# Reading an antibody interface, side chain by side chain

The surface covered by this antibody Fv is a patch of β-strands and an adjoining loop, where exposed hydrophobic side chains lie among lysines and arginines. It belongs to a secretion system C-terminal sorting domain-containing protein from Nonlabens.

Target sequence: MKILILSFLLGVMGFSSNAIPLEQPTTVHFQLVQKPEKMTLLANPIKDGTLKLSFEHVRSESVNVVIINSLGKRVFESKRSLNNQTQVFDVSSLASGIYFLRVNTDQSNFVKKLIVQ

Starting design: VH: DVQLQESGPSLVKPSQTLSLTCSVTGDSIEDGAWSWIRKFPGNRLEYMGYVDFDGNQFYNPSLKSRISITRDTSKNQYYLDLNSVTTEDTATYYCANIVLDYWGQGTLVTVSA VL: DIVLTQSPATLSVTPGNSVSLSCRASQSIGEILHWYQQKSHESPRLLIKFAKHRNSGIPSRFSGSGSGTDFTLSINSVETEDFGMYFCQQLQSQFQTFGGGTKLEIK

Predicted structure:
Amino acid sequence: MKILILSFLLGVMGFSSNAIPLEQPTTVHFQLVQKPEKMTLLANPIKDGTLKLSFEHVRSESVNVVIINSLGKRVFESKRSLNNQTQVFDVSSLASGIYFLRVNTDQSNFVKKLIVQ
Amino acid sequence: DVQLQESGPSLVKPSQTLSLTCSVTGDSIEDGAWSWIRKFPGNRLEYMGYVDFDGNQFYNPSLKSRISITRDTSKNQYYLDLNSVTTEDTATYYCANIVLDYWGQGTLVTVSA
Amino acid sequence: DIVLTQSPATLSVTPGNSVSLSCRASQSIGEILHWYQQKSHESPRLLIKFAKHRNSGIPSRFSGSGSGTDFTLSINSVETEDFGMYFCQQLQSQFQTFGGGTKLEIK
Repeated sequence: MKILILSFLLGVMGFSSNAIPLEQPTTVHFQLVQKPEKMTLLANPIKDGTLKLSFEHVRSESVNVVIINSLGKRVFESKRSLNNQTQVFDVSSLASGIYFLRVNTDQSNFVKKLIVQ
Repeated sequence: DVQLQESGPSLVKPSQTLSLTCSVTGDSIEDGAWSWIRKFPGNRLEYMGYVDFDGNQFYNPSLKSRISITRDTSKNQYYLDLNSVTTEDTATYYCANIVLDYWGQGTLVTVSA
Repeated sequence: DIVLTQSPATLSVTPGNSVSLSCRASQSIGEILHWYQQKSHESPRLLIKFAKHRNSGIPSRFSGSGSGTDFTLSINSVETEDFGMYFCQQLQSQFQTFGGGTKLEIK
């Protein structure tokens, strides 16, 4: 009982000195309302073998891009560092058709219909 | 031509593990992703989960503590294990590819004492 | 979890008439929705991909529409072979889900 009270008081006193006055509800509230990561497929259908993706509010350092054909096979995969909002991939090897585009960041999973012409 | 065929017991006792095999012919399972689906009495479908292109598993959250989906690329087979079954697990079980265009014939599994 | 609600649960129709089947998603799934038909004692058959694209070999009397949360399967001039169960499925999440189904039966 006495040891628990002493440990509790030391913890409170340690944080009350200068570390906690700025842990306002406002700070926690601001962090809780961060916008979700967003990905936009900039051109669909693709006509020139070029896949262009735009990323907004991204906090992840990298992305994995997977393209799945109509038979359920992985036909493209690329892992890339997110240095810019726009990422461009050479997918000229893909036959014409409809594909699942699956894009994963550390925090998000995006699925889009991809049409190749 | 890709074909899928389920095999395993038709009767399982409560509290035991339901184990099914899907044999795939006509293509390698290695670069695909492979699903298990079940149909309950009353014609309701439930997506159970899949094993992906790298052997990673993704499960329906309602089954996550009881389900295991694995593969053996050398046998061109993948498997379902469902632990601690009850009579509510009585269903027709299907294997299918991830885009659900190729399905097995289905196998009825009854859970009964 | 993304919940798909299909309505009606049962639809009775005279052959030659047209019907529409509804599927509603609890949150937006874009166009990442498939439609299936299942007849008695058969495996499900993929009818419509990505909300509106007929699968190979599917008769033109089947069509799909919608995006976001509201989707429709239309069957023009229902034929006797069309009776059975119809399911929608979302593939937006890794934890894919099916709707509860609509039974299409002869009136």

All structures and binding changes here are computed, not measured. Numbering runs sequentially along each chain, and binder residues are marked VH or VL. Each variant is built from and compared with the reference, the best design so far.

At the outset, VH covers the target loop around L71, G72, K73 and R74, while VL covers target I98, F100 and V111 to K113.

## Variant 1

Predicted affinity for the VH D27E, D54Q and V99D variant drops sharply. In the reference, VH D27 and D54 form salt bridges with target K73 and R74, and VH V99 rests against target G72 and F100. The variant cannot be placed reliably, so its contacts are unknown, but burying a carboxylate beside a phenyl ring is plausibly costly.

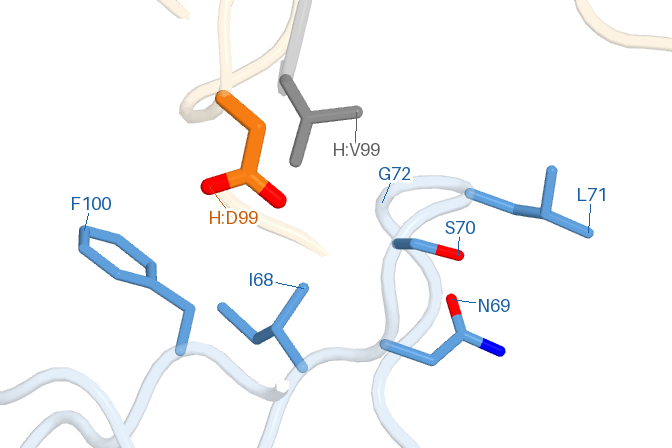
VH V99D near target G72 and F100, with the old side chain gray, the new one orange and target residues blue. These views use one predicted model apiece and draw its polar contacts as dashes; the text counts only contacts that most of the models share.

## Variant 2

Once VH D54Q, VH V99W and VL I32Y are introduced, the modelled interaction weakens greatly. VL I32 normally lies along target V111, K112 and K113. No dependable structure emerges, though large rings may crowd the sites that valine and isoleucine fill.

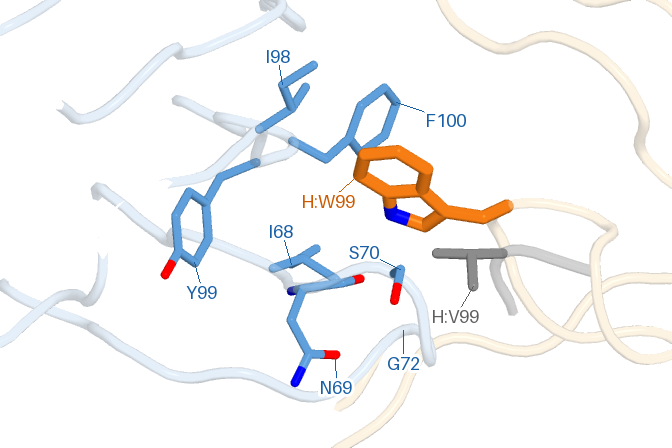
VH V99W near target I68, G72 and F100.

## Variant 3

After VH S28W, VL H34Y and VL H53F, the binder is expected to lose much of its affinity. In the reference, VH S28 makes a backbone hydrogen bond with target K73, VL H34 grazes target F100, and VL H53 hydrogen-bonds to target K113. Phenylalanine cannot make that last bond, but the variant's placement is uncertain and the cause stays open.

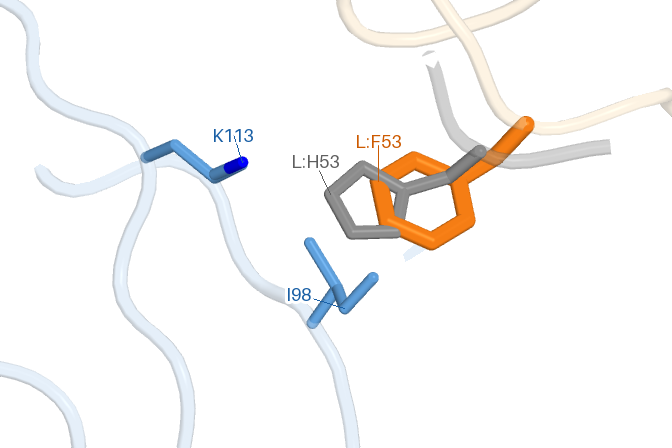
VL H53F beside target I98 and K113.

## Variant 4

Relative to the reference, VH S28D, D31N and V99T together probably leave predicted binding about the same. Threonine, shaped like valine, keeps the packing against target G72 and F100. Hydrogen bonds from VH S28, D31 and Y50 to target K73, R74 and R102 disappear, and the contacts do not explain why this costs so little.

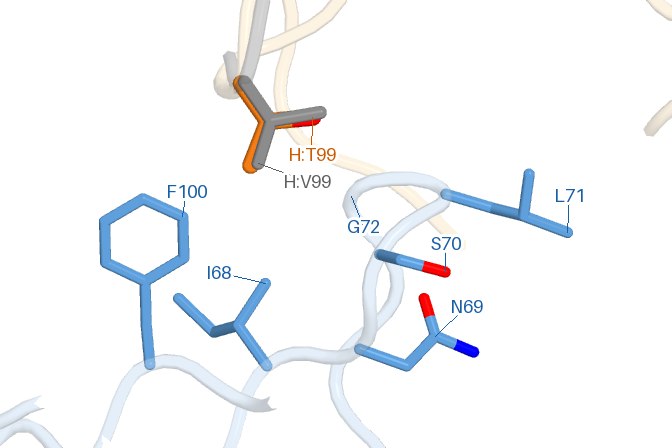
VH V99T near target G72 and F100.

## Variant 5

The model suggests that VH N97Q with VL L91T leaves affinity far lower than before. The glutamine keeps the hydrogen bond to the backbone of target L71, but threonine only brushes target F100, where leucine packs. VH Y50 also loses its bond to target R102, and VH V99 its packing against target G72, suggesting a wider loosening.

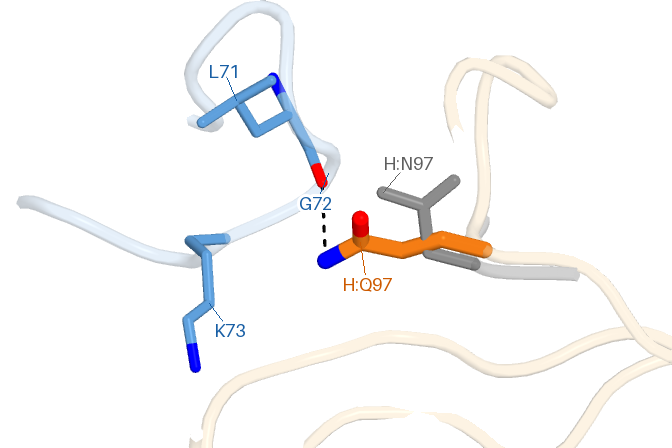
VH N97Q near target L71, G72 and K73, with the old binder laid onto the new pose.

## Variant 6

Predicted affinity for the VH D54K, VH L100G and VL N55E variant stays about the same. VH D54 pairs with target R74 but sits near the like charge of target E77; lysine pairs with that glutamate instead. The other two positions make no steady contact. VL Q92 gains a hydrogen bond to the backbone of target V111 while VH I98 loses its packing against target G72, so gains and losses may cancel.

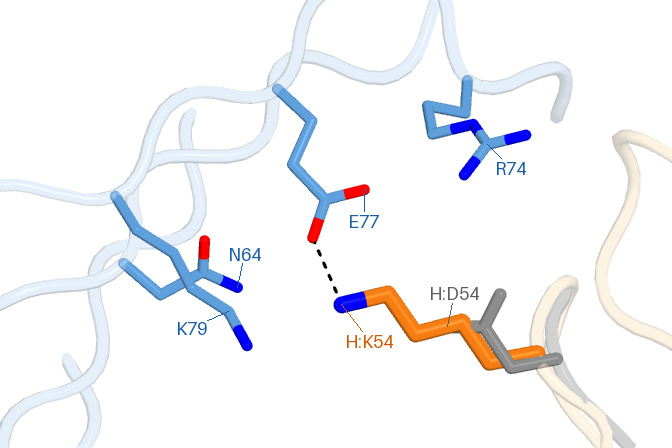
VH D54K near target R74 and E77.

## Variant 7

Once VH Y50K, VH V99A and VL F50D are introduced, the computed interaction weakens severely. The replaced rings both work in the reference: VH Y50 hydrogen-bonds to target R102, and VL F50 covers target I98, F100 and K113. Without a trustworthy complex, lost hydrophobic packing is a reasonable but unconfirmed explanation.

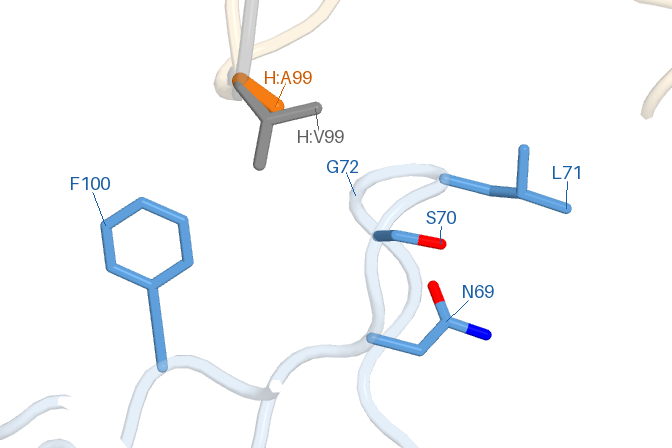
VH V99A near target G72 and F100, with the variant laid onto the reference pose.

## Variant 8

After VL F50Y and H53N, the binder shows a large predicted loss of affinity. Both original residues contact target I98 and K113, and the variant finds no convincing position. The replacements look mild, so this patch may be sensitive to an added hydroxyl, a lost ring, or their combination.

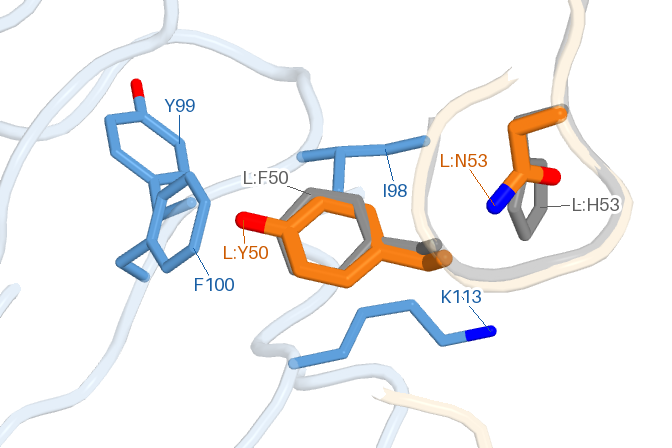
VL F50Y and H53N near target I98, F100 and K113, with the variant laid onto the reference pose.

## Variant 9

Relative to the reference, VH G32R with VL F50M and L91V is predicted to bind far worse. The glycine lightly touches target G72 and K73, while both VL residues press against target F100. The new geometry is unresolved; either a bulky cation by the basic loop or poorer cover of the target ring could contribute.

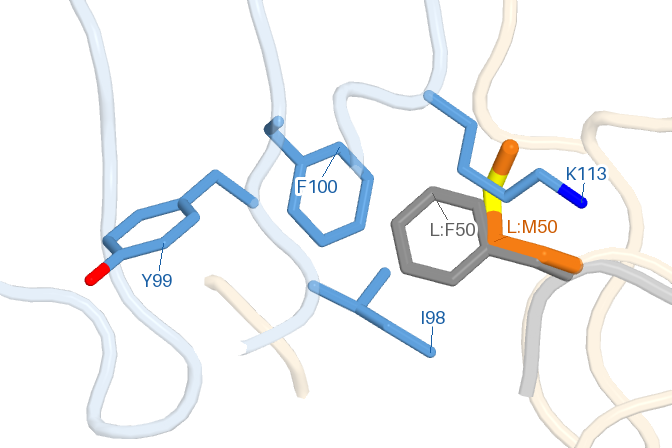
VL F50M near target I98, F100 and K113, with the variant laid onto the reference pose.

## Variant 10

The model suggests that VH A33Y with I98Y leaves affinity higher than before. Where alanine hardly reaches target G72, VH Y33 forms a backbone-to-backbone hydrogen bond with it and packs against target I68. VH Y98 trades isoleucine's packing on target G72 for light contact with target I68 and R102, and VH F53 exchanges target I68 for E77.

Fuller coverage of the hydrophobic surface may explain the gain, though neither tyrosine is tested alone. Both are carried into the new reference.

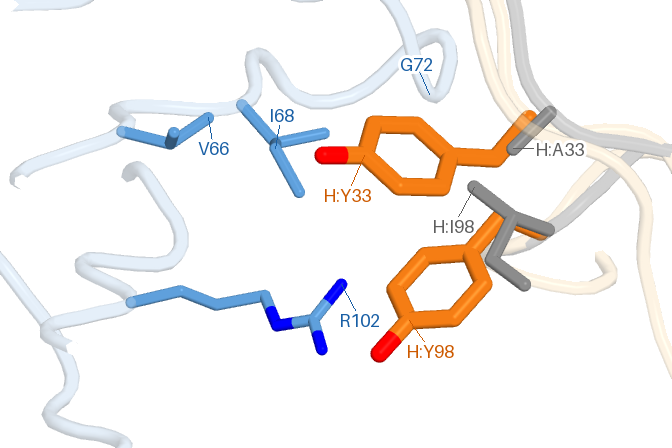
VH A33Y and I98Y near target I68, G72 and R102.

## Variant 11

Predicted affinity for the VL H53D and Q96N variant is essentially unchanged, and the reference stands. Histidine's packing against target I98 and hydrogen bond to target K113 give way to a salt bridge with that lysine, against which VL E31 now also packs. VL position 96 makes no steady contact either way. Charge pairing may offset the lost ring.

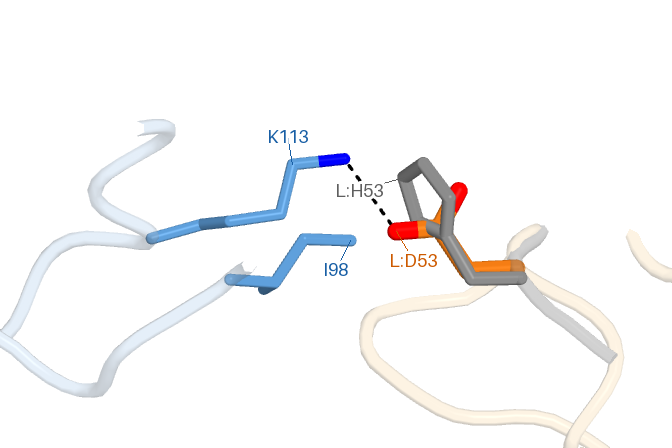
VL H53D beside target I98 and K113.

## Variant 12

Once VH F53Y, L100G and D101S are introduced, the predicted interaction strengthens. VH Y53 gives up phenylalanine's packing against target V66, keeps that against target R74 and E77, and adds a hydrogen bond to the glutamate, a natural partner for a hydroxyl. VH position 100 still has no steady contact, and VH position 101 only skims the target loop. Elsewhere, VH Y98 now packs against target F100.

The new bond and packing plausibly help, but credit belongs to the set. All three replacements enter the reference.

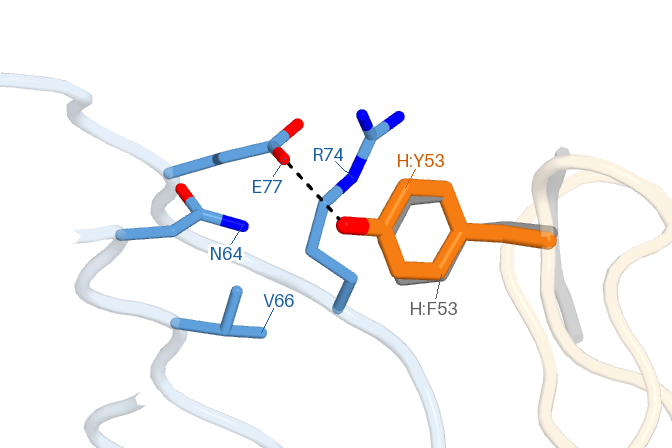
VH F53Y near target V66, R74 and E77.

## Variant 13

After VH D27Y and VL I32H, the binder shows a steep fall in predicted affinity. Tyrosine forfeits the salt bridge to target K73 and merely grazes the loop. Histidine hydrogen-bonds to the backbone of target K113 but retains isoleucine's packing only at target K112, and VL L91 loses its packing against target F100. The new bonds, including one from VH Y33 to target R102, apparently cannot compensate.

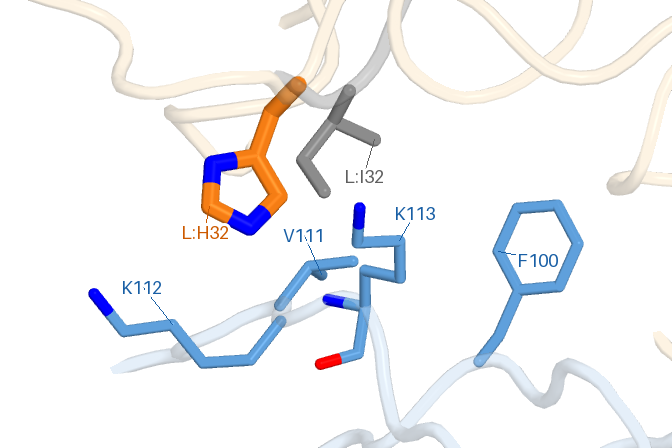
VL I32H near target V111, K112 and K113.

## Variant 14

Relative to the reference, VH Y33D with Y53W is expected to bind about equally, and it is not retained. Aspartate exchanges tyrosine's contacts with target I68 and G72 for salt bridges to target R74 and R102. Tryptophan preserves the packing and the hydrogen bond to target E77.

VH D52 takes over from VH D31 in pairing with target R74, and VH Y50 packs against target R102 instead of bonding to it. This looks like an alternative arrangement of similar worth.

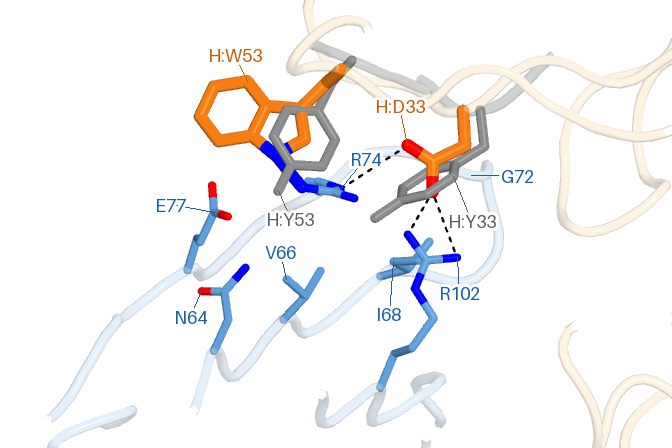
VH Y53W and Y33D near target I68, R74, E77 and R102.

## Variant 15

The model suggests that VH D31Y with VL H53F and Q92V leaves affinity much lower. VH Y31 keeps the backbone bond to target R74 but loses the salt bridge. VL F53 packs against target I98 and K113 without histidine's hydrogen bond, and VH Y98 loses its packing against target F100. These losses seem to outweigh a new backbone bond from VL V92 to target N109.

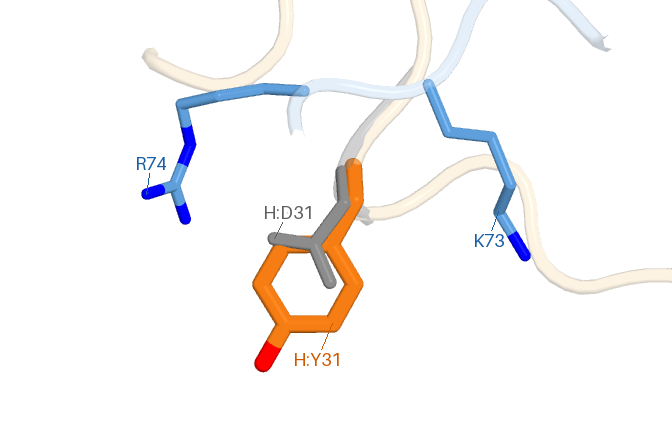
VH D31Y beside target K73 and R74.

## Variant 16

Predicted affinity for the VL I32L, L91I and S93L variant goes down. VL L32 holds target V111 and K112 but no longer K113, VL I91 still meets target F100, and VL L93 loses serine's faint touch on target N109. Since the first two replacements swap isomers, shape may matter here as well as hydrophobicity.

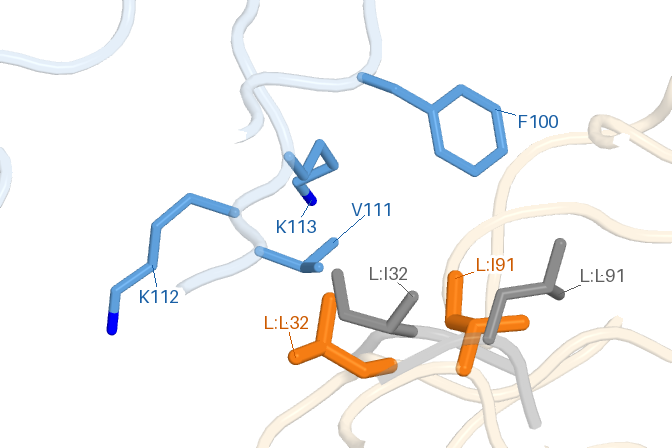
VL I32L and L91I near target F100 and V111 to K113.

## Variant 17

Once VH V99G and VL S93N are introduced, the modelled interaction persists at about the same strength, leaving the reference in place. Valine's packing against target L71, G72 and F100 shrinks to a light touch on the last, and VL N93 has no steady contact. The contacts do not explain this tolerance, but it cautions against blaming lost valine bulk for variant 7.

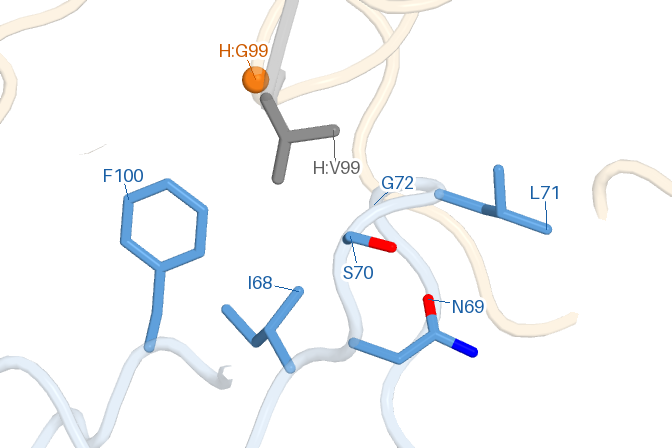
VH V99G near target L71, G72 and F100.

## Variant 18

After VH Y98D, VL F50E and VL H53W, the binder is predicted to suffer a large loss of affinity. In the reference, VH Y98 lies against target I68 and F100 and hydrogen-bonds to target R102, while the VL pair covers target I98 and K113. No reliable binding mode is found. Carboxylates are probably poor substitutes for rings on this hydrophobic patch, despite its basic neighbours.

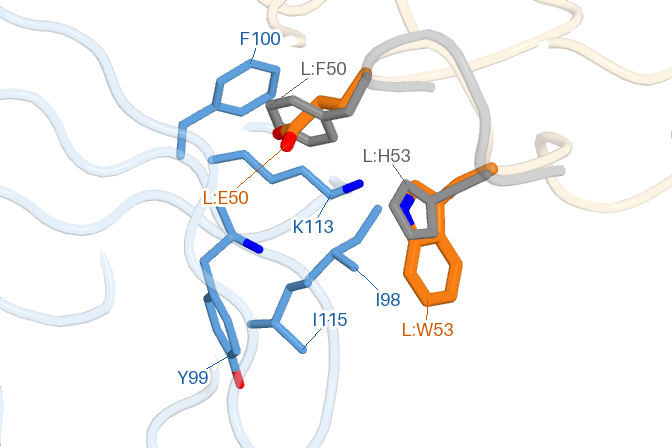
VL F50E and H53W near target I98, F100 and K113.

## The final design and what the target wants

The best design is variant 12, carrying VH A33Y, F53Y, I98Y, L100G and D101S. It is predicted to bind far better than the start, with a confidently modelled interface.

Final design: VH: DVQLQESGPSLVKPSQTLSLTCSVTGDSIEDGYWSWIRKFPGNRLEYMGYVDYDGNQFYNPSLKSRISITRDTSKNQYYLDLNSVTTEDTATYYCANYVGSYWGQGTLVTVSA VL: DIVLTQSPATLSVTPGNSVSLSCRASQSIGEILHWYQQKSHESPRLLIKFAKHRNSGIPSRFSGSGSGTDFTLSINSVETEDFGMYFCQQLQSQFQTFGGGTKLEIK

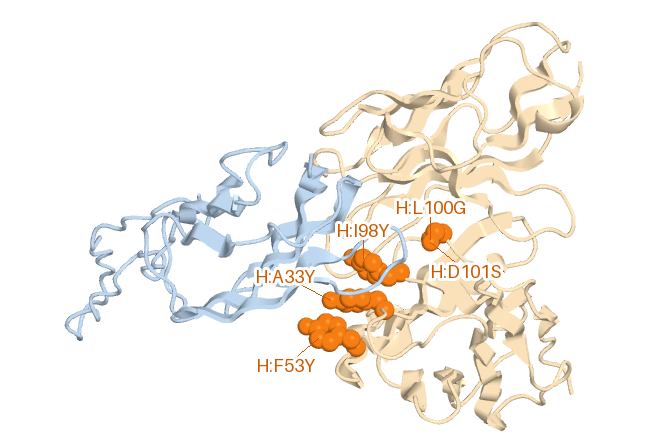
The final complex, with the target pale blue, the binder pale orange and side chains that differ from the start as orange spheres.

The predictions favor hydrophobic cover over target I68, I98 and F100, supplied by tyrosines at VH 33 and 98 together with VL F50 and L91. VL I32 extends that cover along target V111 to K113. At VH 53, they favor a ring that can also donate a hydrogen bond to target E77.

Around this core, they favor polar partners: VH D27, VH D31 and VL E31 for target K73, R74 and K113, VH N97 for the backbone of target L71, and histidine or aspartate at VL 53 for target K113. VH 99 accommodates valine, threonine or glycine, and VH 33 can take aspartate, at least alongside VH W53.

The predictions disfavor combinations that put aspartate or tryptophan at VH 99, replace VH D27 or D31 with tyrosine, or alter VL I32, F50 or L91, even conservatively. Because every variant combines replacements, these single-position preferences remain inferences.